# Designing a nanobody against a YwqK family antitoxin

The target is a toxin-antitoxin system YwqK family antitoxin from Dasania.

Target sequence, possibly one domain of the protein: MKAIHFFTRLISVSLLCAHIHAQAQADFNCPEGTKKIGVAPPSGTQVKCLNEQGERHGPFWMWYSNGQMMQALQFKNGLEHGKQQAWFPNGNLMMEGVSIDGSRNKGFKYFNYYGEPVDIEFKTAP

Starting nanobody, numbered sequentially rather than by an antibody scheme: QVQLQESGGGLVQAGGSLRLSCAASGHTFGTYAMGWFRQAPGKEREFVGAIIPVIGLTSYADSVKDRFTISRDNAKNTVYLEMNNLKPEDTAVYYCAAMLITGRVSLRDTPPDYWGQGTQVTVSS

Predicted complex (target, then binder):
């Protein structure tokens, strides 16, 4: 039956998407000695870890109001350090790379709204 | 349609500082590069600087890069232009603008897709 195959395919795709989304959210862990601030959707749009100086240390996650992840960043004492990822509201990847002590390197990849690679001449804002 | 709301313009003495704000919707803020342009009386509108807000990458016109700073607050969907050591030649209407980055082109080389209404900055000597 065409209707049965259609339902089966929709269910399979939905389960796969939900599985991937849940795994990403389950990995938010603040380092020892930091304070977790904020909550994930639907109750909030940002979760972060702060050290004793109030600086970001560990993961920083932010979402758009539609529930799509905006940023998944890593910090060490206020500086980007570790894996950095960002997305557009449509779910397409905007940026990914690894930062070292606040510096992005040539290994960073950037993409436009349609998912095409771009060569960006911007610098990190304060 | 994209809606951009500038604020913070005014009169300031030479050597002074001023901060402009541009608020947008969350979808706009996440989708577009955001820029500042200015137009002095009798002159064409010129690029001042731009930011990709979500990832915090900036670009500046050479004439302002040591005096002006663009920043943003992703939680408030707002970009800022902090102008320091202002000069009479900085007198202009300042516009917030949005451009969808679709290729390998900088904002200074491509006209923005959307403009704010503008805010007047006047620098007295």
């Amino acid at each position: 039956m065409k209707a049965i195959h259609f339902f089966t395919r929709l269910i399979s795709v939905s389960l796969l998407c939900a599985h991937i989304h849940a795994q990403a959210q389950a990995d938010f862990n603040c380092p020892e000695g930091t304070k977790k601030i904020g909550v994930a959707p639907p109750s909030g749009t940002q979760v972060k870890c702060l050290n004793e100086q109030g600086e970001r240390h560990g993961p920083f996650w932010m979402w758009y109001s539609n529930g799509q992840m905006m940023q998944a960043l890593q910090f060490k004492n206020g500086l980007e350090h570790g894996k950095q990822q960002a997305w557009f509201p449509n779910g397409n990847l905007m940026m990914e790379g690894v930062s070292i002590d606040g510096s992005r390197n040539k290994g960073f990849k950037y993409f436009n709204y349609y998912g095409e690679p771009v060569d960006i001449e911007f610098k990190t804002a304060p | 349609q994209v809606q951009l709301q500038e604020s913070g313009g005014g009169l300031v003495q030479a050597g002074g500082s001023l901060r402009l704000s541009c608020a947008a919707s969350g979808h706009t803020f996440g989708t577009y590069a955001m820029g500042w342009f200015r137009q002095a009386p009798g002159k064409e509108r010129e690029f001042v600087g731009a930011i990709i807000p979500v990832i915090g990458l900036t670009s500046y016109a050479d004439s302002v890069k040591d005096r002006f700073t663009i920043s943003r607050d992703n939680a408030k969907n707002t970009v800022y232009l902090e102008m320091n050591n202002l000069k009479p030649e900085d007198t202009a209407v300042y516009y917030c603008a949005a451009m969808l980055i679709t290729g390998r082109v900088s904002l200074r080389d491509t006209p923005p897709d959307y403009w704010g209404q503008g805010t007047q900055v006047t620098v007295s000597s």

Every structure here is computed, and every binding outcome is inferred from those structures rather than measured.

## The hydrophobic face

The first step checks I55V+G56L+I101T in silico, and predicted binding falls far below that of the starting design, our initial reference. In that design, binder I55 in CDR2 rests against target M94, M95 and Y110, and its backbone hydrogen-bonds to target R104. Binder G56 makes a backbone hydrogen bond with target A125, while I101 in CDR3 only grazes target N112 and Y113. The variant cannot be placed reliably on the target, so its contacts are unknown. A leucine may crowd the backbone pairing at position 56, but this step cannot separate the three mutations.

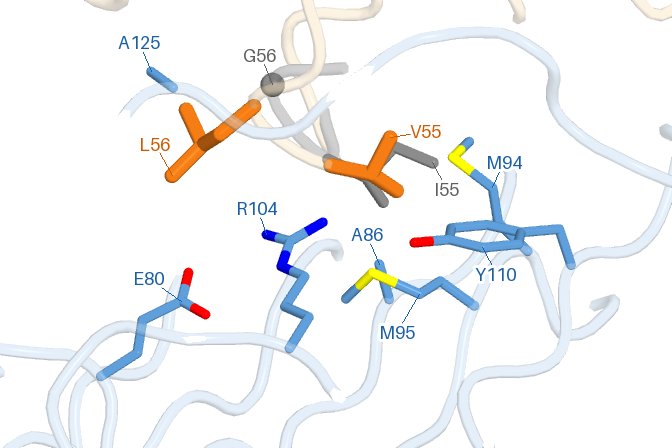
I55V and G56L near target M94, M95, Y110 and A125, with old side chains in gray, new ones in orange and target residues in blue. These views use one predicted model apiece and draw its polar contacts as dashes; the description keeps to bonds found in a majority of the models.

When L100G is introduced into the reference, predicted binding improves. Binder L100 lies against target Y113 and Y114, whereas the glycine makes no lasting contact. Nearby, binder T102 gives up a backbone hydrogen bond to target N112, but now pairs with the backbone of Y113 and packs against that residue. Binder T31 replaces H27 against target P89, and the bond from binder G56 to target A125 drops out of this model. Removing the leucine may let CDR3 settle more comfortably beside the tyrosines. L100G is carried forward.

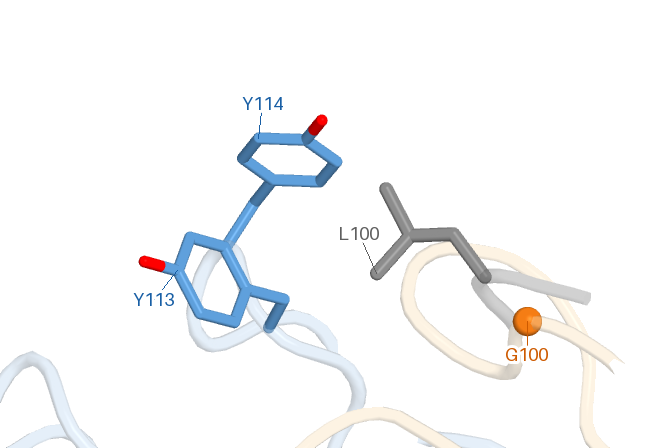
L100G beside target Y113 and Y114.

## CDR1 and CDR3 around target F88 and P89

The next variant, F29S+M99W+I101W, is predicted to bind less well than the reference. Binder W101 reaches target F88, P89, M94 and Y113, where the isoleucine had no steady contact. S29 gains a contact with target P89, and position 99 stays out of the interface. In exchange, binder T31 leaves target P89 and Y113, and T102 loses its backbone bond to Y113. A tryptophan suits such an aromatic patch chemically, but here the losses around it may outweigh the gain. The reference is unchanged.

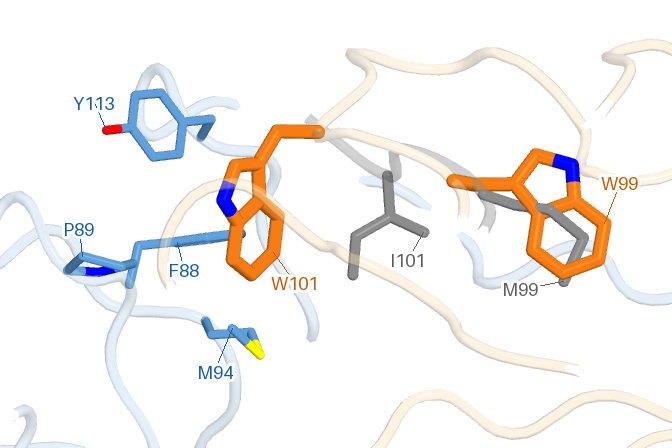
I101W and M99W, shown with target F88, P89, M94 and Y113.

According to the structural model, I101W+G103L+V105T decreases binding. This time binder W101 lies against target F88, M94 and N112. Binder L103 reaches target I120, replacing a glycine that only brushed N112, while the more polar T105 gives up the valine's hold on I120. One hydrophobic contact is thus traded for another. Binder T31 again leaves target P89, and T102 again loses its backbone bond to Y113. The combination is not kept.

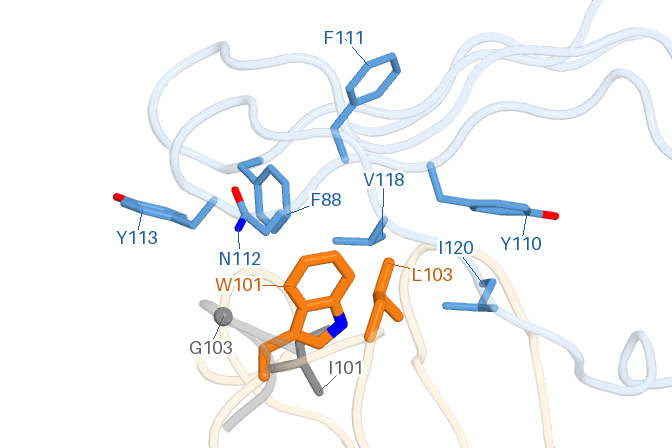
I101W and G103L among target F88, N112, Y113 and I120.

Assessed for binding, T31P+I55N+L107V is predicted to be far weaker than the reference, and it yields no trustworthy pose. The mutations alter binder T31 on target P89 and Y113, I55 on target M94, M95 and Y110, and L107 on target F122. Asparagine brings a polar amide to a largely nonpolar site, proline restricts the CDR1 backbone, and valine shortens the reach at position 107. Any of these could contribute, and the reference stands.

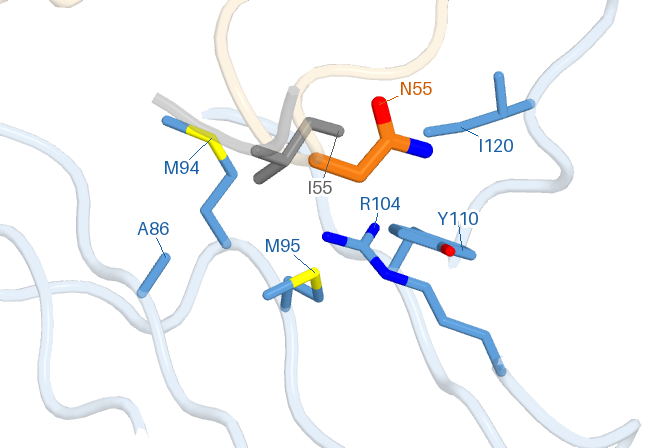
I55N near target M94, M95 and Y110, with the variant laid onto the earlier design's pose.

Checked in silico, T31S+M99W+I101W looks like an upgrade. Binder S31 gives up the threonine's contacts with target P89 and Y113, and the previously unengaged position 101 now spreads a tryptophan across target Y64, F88, P89 and Y113. W99 makes no steady contact. CDR1 engages differently, with binder F29 on target Y64 and P89 and binder Y32 on F88. These gains come despite binder N74 leaving target M70 and T102 losing its backbone bond to Y113.

The same pair of tryptophans fared worse alongside F29S, so its value seems to depend on CDR1. Perhaps the smaller residue at position 31 makes room for the aromatic side chains to gather. All three mutations enter the reference.

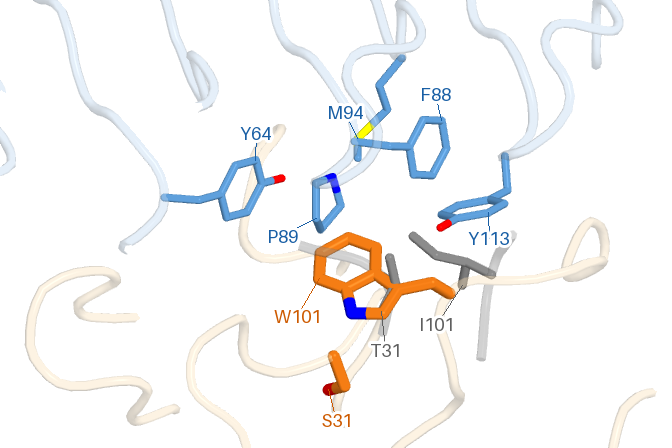
I101W and T31S near target Y64, F88, P89 and Y113, with the old binder laid onto the new pose.

## CDR2 and the target's C-terminal segment

When G56Q is introduced, predicted binding is greatly weakened. In the current reference, binder G56 once more pairs with the backbone of target A125. Glutamine loses that hydrogen bond and only skims target Q71, E80 and R104, and binder T102 also comes away from target Y114. Because this mutation stands alone, the loss can be assigned to position 56. Glycine probably allows a close approach or a backbone conformation that a residue with a side chain cannot match, and it is retained.

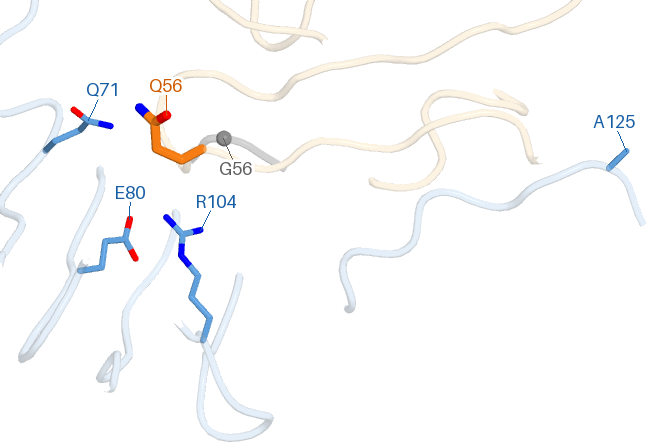
G56Q with target Q71, E80, R104 and A125.

The T28Y+I55Q+S59I variant is expected to bind far worse than the reference, and the model finds no dependable arrangement for it. Before mutation, binder T28 only brushes target S65, S59 lies against target F122, and I55 sits on target M94, M95 and Y110. As with asparagine earlier, an amide at position 55 accompanies a large loss. That suggests a need for nonpolar character, although the added bulk at 28 and 59 could also be responsible. The variant is set aside.

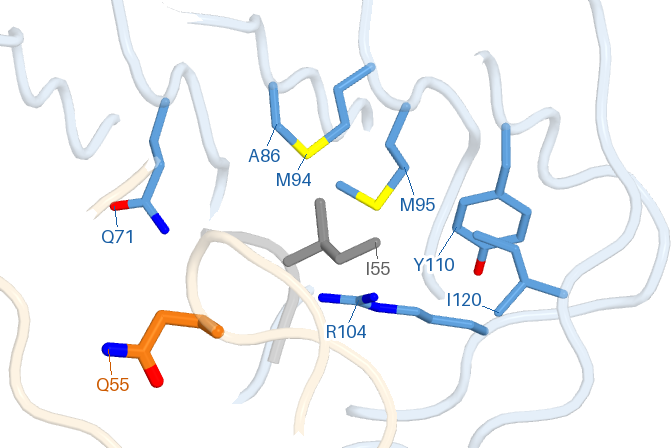
I55Q near target M94, M95 and Y110, with the variant laid onto the earlier design's pose.

According to the model, F29S+L57V+G103L increases binding. Binder V57 keeps the leucine's contacts with target I120 and F122 but no longer reaches Y110 or K123. S29 gives up the phenylalanine's contacts with target Y64, N66 and P89, and L103 only grazes target N112, where the glycine had no steady contact.

The visible gain lies at an unmutated position: binder R104 now lies against target Y114 and forms a salt bridge with E116. Replacing the flexible glycine next door may help position the arginine, but no mutation is isolated. F29S and G103L each appeared earlier in weaker variants, so context evidently matters. All three mutations are carried forward.

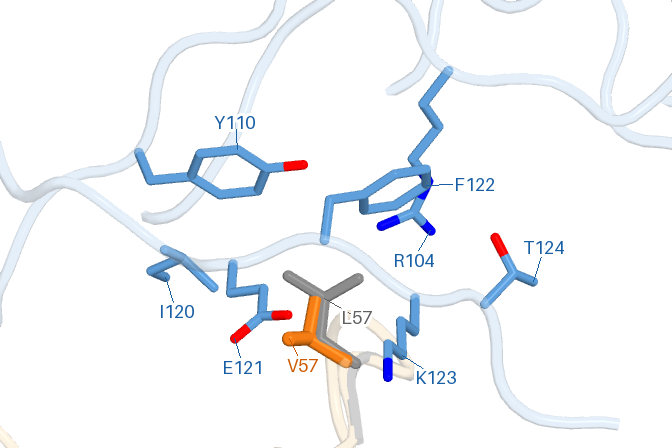
L57V among target Y110, I120, F122 and K123.

Binding is next assessed for I51L, which is predicted to be weaker than the reference. Both side chains make only glancing contact with target A125. The changes appear elsewhere, as binder V57 leaves target I120 and framework residue N74 leaves target M62. Isoleucine, which branches closer to the backbone, may support CDR2 in a way that leucine does not. I51 stays.

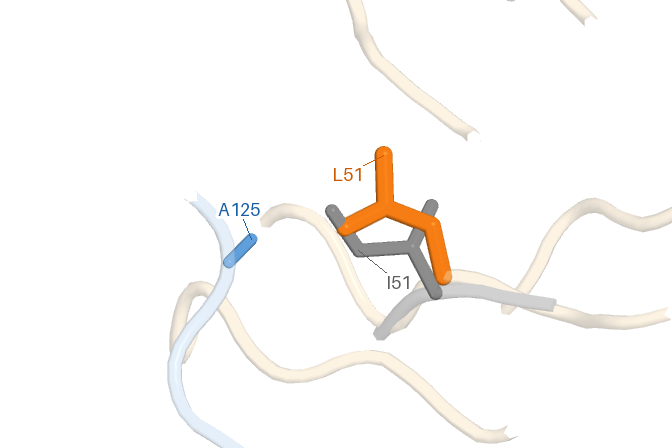
I51L beside target A125.

In silico, V57N+W101M+R104H looks like a downgrade. Binder N57 keeps the contacts with target I120 and F122 and adds hydrogen bonds to target R104 and the F122 backbone. Binder S106 and L107 also gain hydrogen bonds to target E121, and binder A50 meets F122. However, M101 holds target F88, P89 and Y113 without reaching Y64, binder H104 stays on Y114 without the salt bridge to E116, and binder Y32 leaves target M94. New hydrogen bonds must pay for displacing water, and these apparently do not offset the losses. The reference remains.

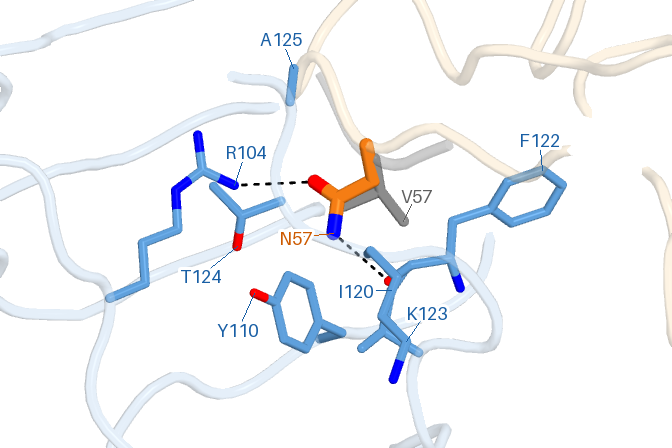
V57N with target R104, I120 and F122.

When T28I+G56S+V57F is introduced, predicted binding drops sharply, and the nanobody shifts on the target. Binder I28 loses the backbone hydrogen bond that T28 makes to target S65 in this reference. S56 loses the pairing with target A125 and merely brushes target R104. F57 adds target E121 to the valine's contacts with I120 and F122, while binder N74 leaves target M62. The result echoes G56Q and suggests that even a small side chain is unwelcome at 56, though the bulky phenylalanine may share the blame. Nothing is kept.

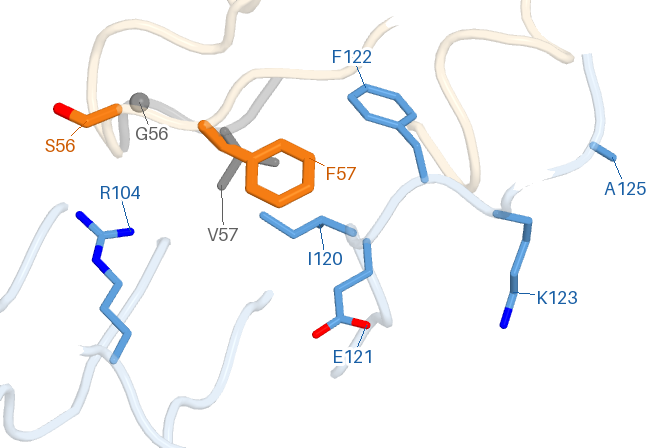
V57F and G56S near target I120, E121, F122 and A125.

## The loops around target M70 and Y114

With R104N in the binder, predicted binding is about the same. The arginine's contact with target Y114 and its salt bridge to E116 give way to a hydrogen bond from the asparagine to target N112. Binder T28 also gains a hydrogen bond to target S65. The salt bridge therefore appears replaceable, which cautions against crediting it for the earlier gain or blaming its loss for the result with histidine. The reference keeps its arginine.

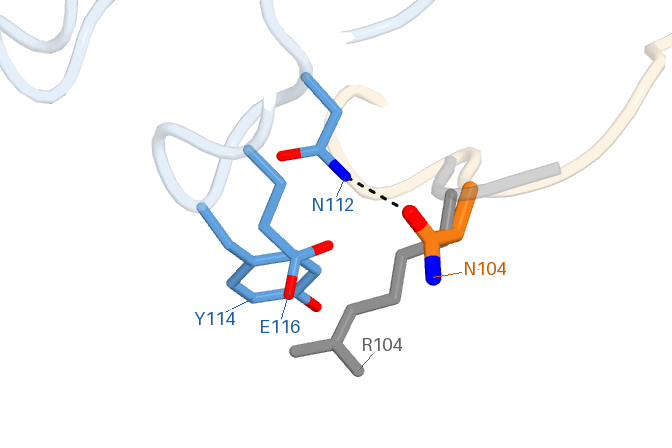
Binder mutation R104N with target N112, Y114 and E116.

According to the model, T28R+V54P+T102S greatly decreases binding and leaves no reliable pose. In the reference, binder V54 nestles against target M70 and M94, and its backbone hydrogen-bonds to target Q71. Binder T28 bonds to target S65, and T102 lies against target Y113 and Y114. Proline lacks a backbone NH and restricts loop geometry, so it could disturb CDR2, but the other mutations also alter contact sites. The variant is dropped.

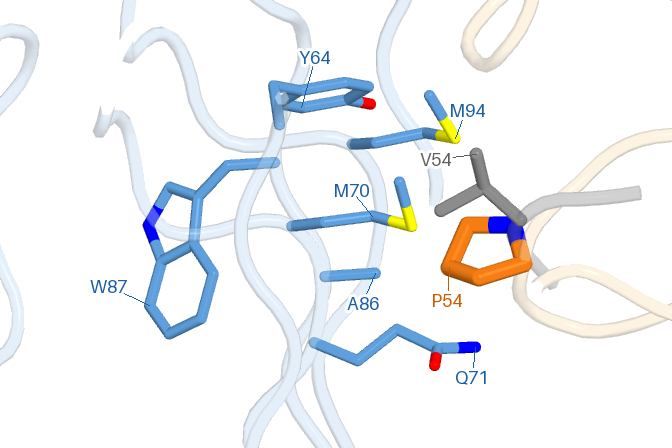
V54P near target M70, Q71 and M94, with the variant laid onto the earlier design's pose.

Assessed against the reference, V57L+W99R+W101I is predicted to bind far more weakly. Binder L57 contacts target Y110 and F122 instead of I120 and F122. I101 retains target F88, P89 and Y113 but falls short of Y64. Binder T102 and R104 both leave target Y114, and the salt bridge to E116 disappears. Neither residue at position 99 touches the target steadily, so any effect there is probably indirect, perhaps through the shape of CDR3. Since the other two mutations restore starting residues, the arginine is a plausible but unproven cause. The reference is unchanged.

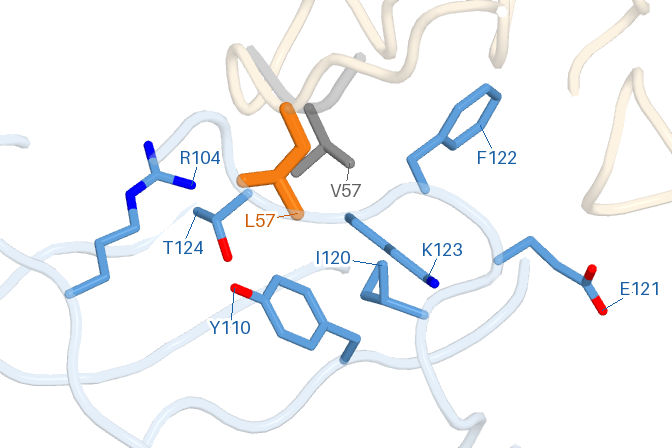
V57L among target Y110, I120 and F122.

## The side chains of CDR2

Checked in silico, I55V looks like an even trade. Binder V55 preserves the contacts with target M94, M95 and Y110 and the backbone bond to target R104, while binder W101 picks up M94. The site seems to accept a slightly smaller hydrophobic residue. This points to G56L or I101T as the likelier source of the loss in the first step. With no clear gain, I55 stays.

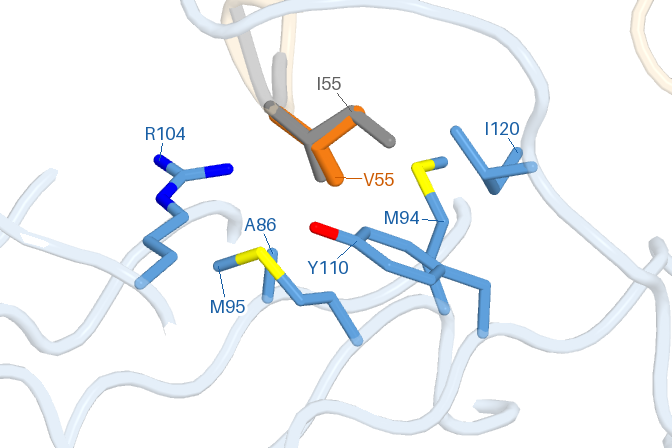
I55V against target M94, M95 and Y110.

When I55L+T58L+T102S is introduced, predicted binding is weakened. Binder L55 keeps the isoleucine's contacts. L58, however, loses the threonine's backbone pairing with target K123 and its contact with A125, and only skims F122. Binder S102 holds target Y114 but not Y113, and N74 leaves target M62. The contacts implicate positions 58 and 102 more than 55, as both threonines may help seat their loops. The mutations are not carried forward.

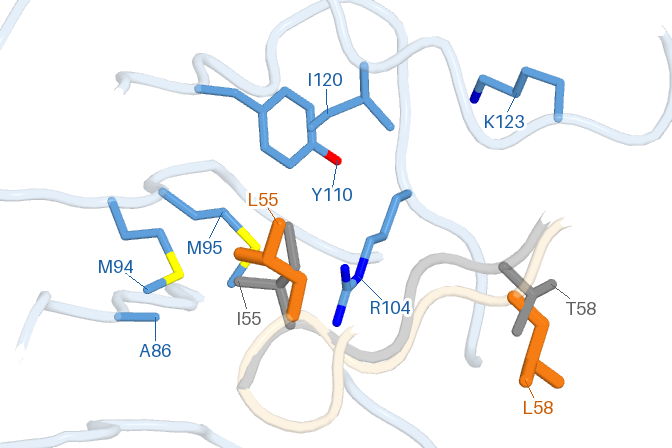
I55L and T58L with target M94, M95, Y110 and K123.

The I51A+I52V+T58S variant is expected to bind far worse, and it cannot be positioned with confidence. Binder I51 only grazes target A125, and I52 only grazes M94 and I120, whereas T58 pairs with the backbone of target K123 and rests on A125. Every mutation trims a side chain, and together they may remove the support that holds CDR2 in shape. The reference stands.

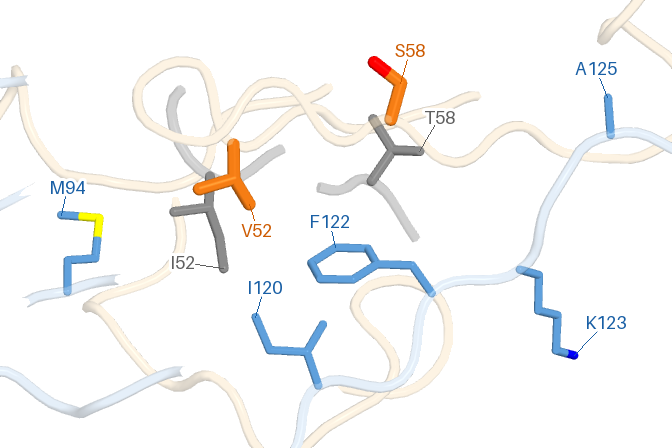
T58S and I52V near target M94, I120, K123 and A125.

## What the target asks of a binder

The best design carries F29S+T31S+L57V+M99W+L100G+I101W+G103L. It is predicted to bind far better than the starting nanobody, with a confidently modelled interface.

Its sequence is: QVQLQESGGGLVQAGGSLRLSCAASGHTSGSYAMGWFRQAPGKEREFVGAIIPVIGVTSYADSVKDRFTISRDNAKNTVYLEMNNLKPEDTAVYYCAAWGWTLRVSLRDTPPDYWGQGTQVTVSS

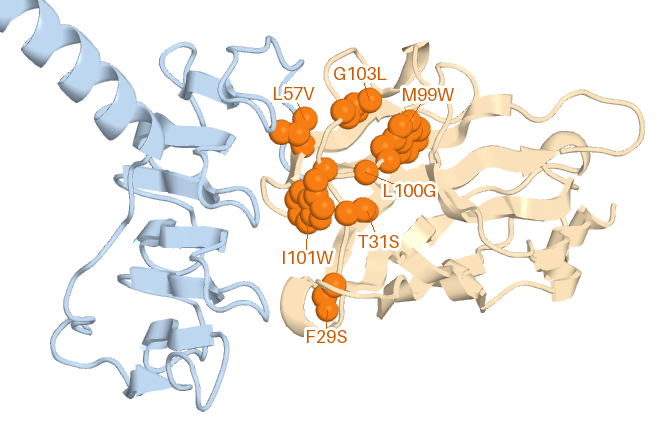
The whole final complex, with the target in pale blue, the binder in pale orange and the side chains that differ from the start as orange spheres.

The predictions favor a CDR2 that combines hydrophobic packing with backbone hydrogen bonds. Binder V54 covers target M70 and M94, isoleucine or valine at 55 covers M94, M95 and Y110, and V57 meets I120 and F122. Binder G56 and T58 pair with the backbone of target A125 and K123, with I51 probably supporting the loop.

In CDR3, they favor glycine over leucine at 100, the only improvement traced to a single mutation. Given suitable neighbors, they also favor tryptophan at 101 across target Y64, F88, P89 and Y113, with binder Y32 alongside on F88 and M94. Binder T102 rests on target Y113 and Y114, and position 104 accepts either arginine or asparagine.

The clearest things to avoid are a side chain at binder position 56 and leucine at 51. Amides at 55, proline at 54, replacements for T58 and arginine at 99 are also suspect, although each appears only in combination. Throughout, the predictions favor preserving CDR2's backbone pairing and hydrophobic fit over simply adding contacts.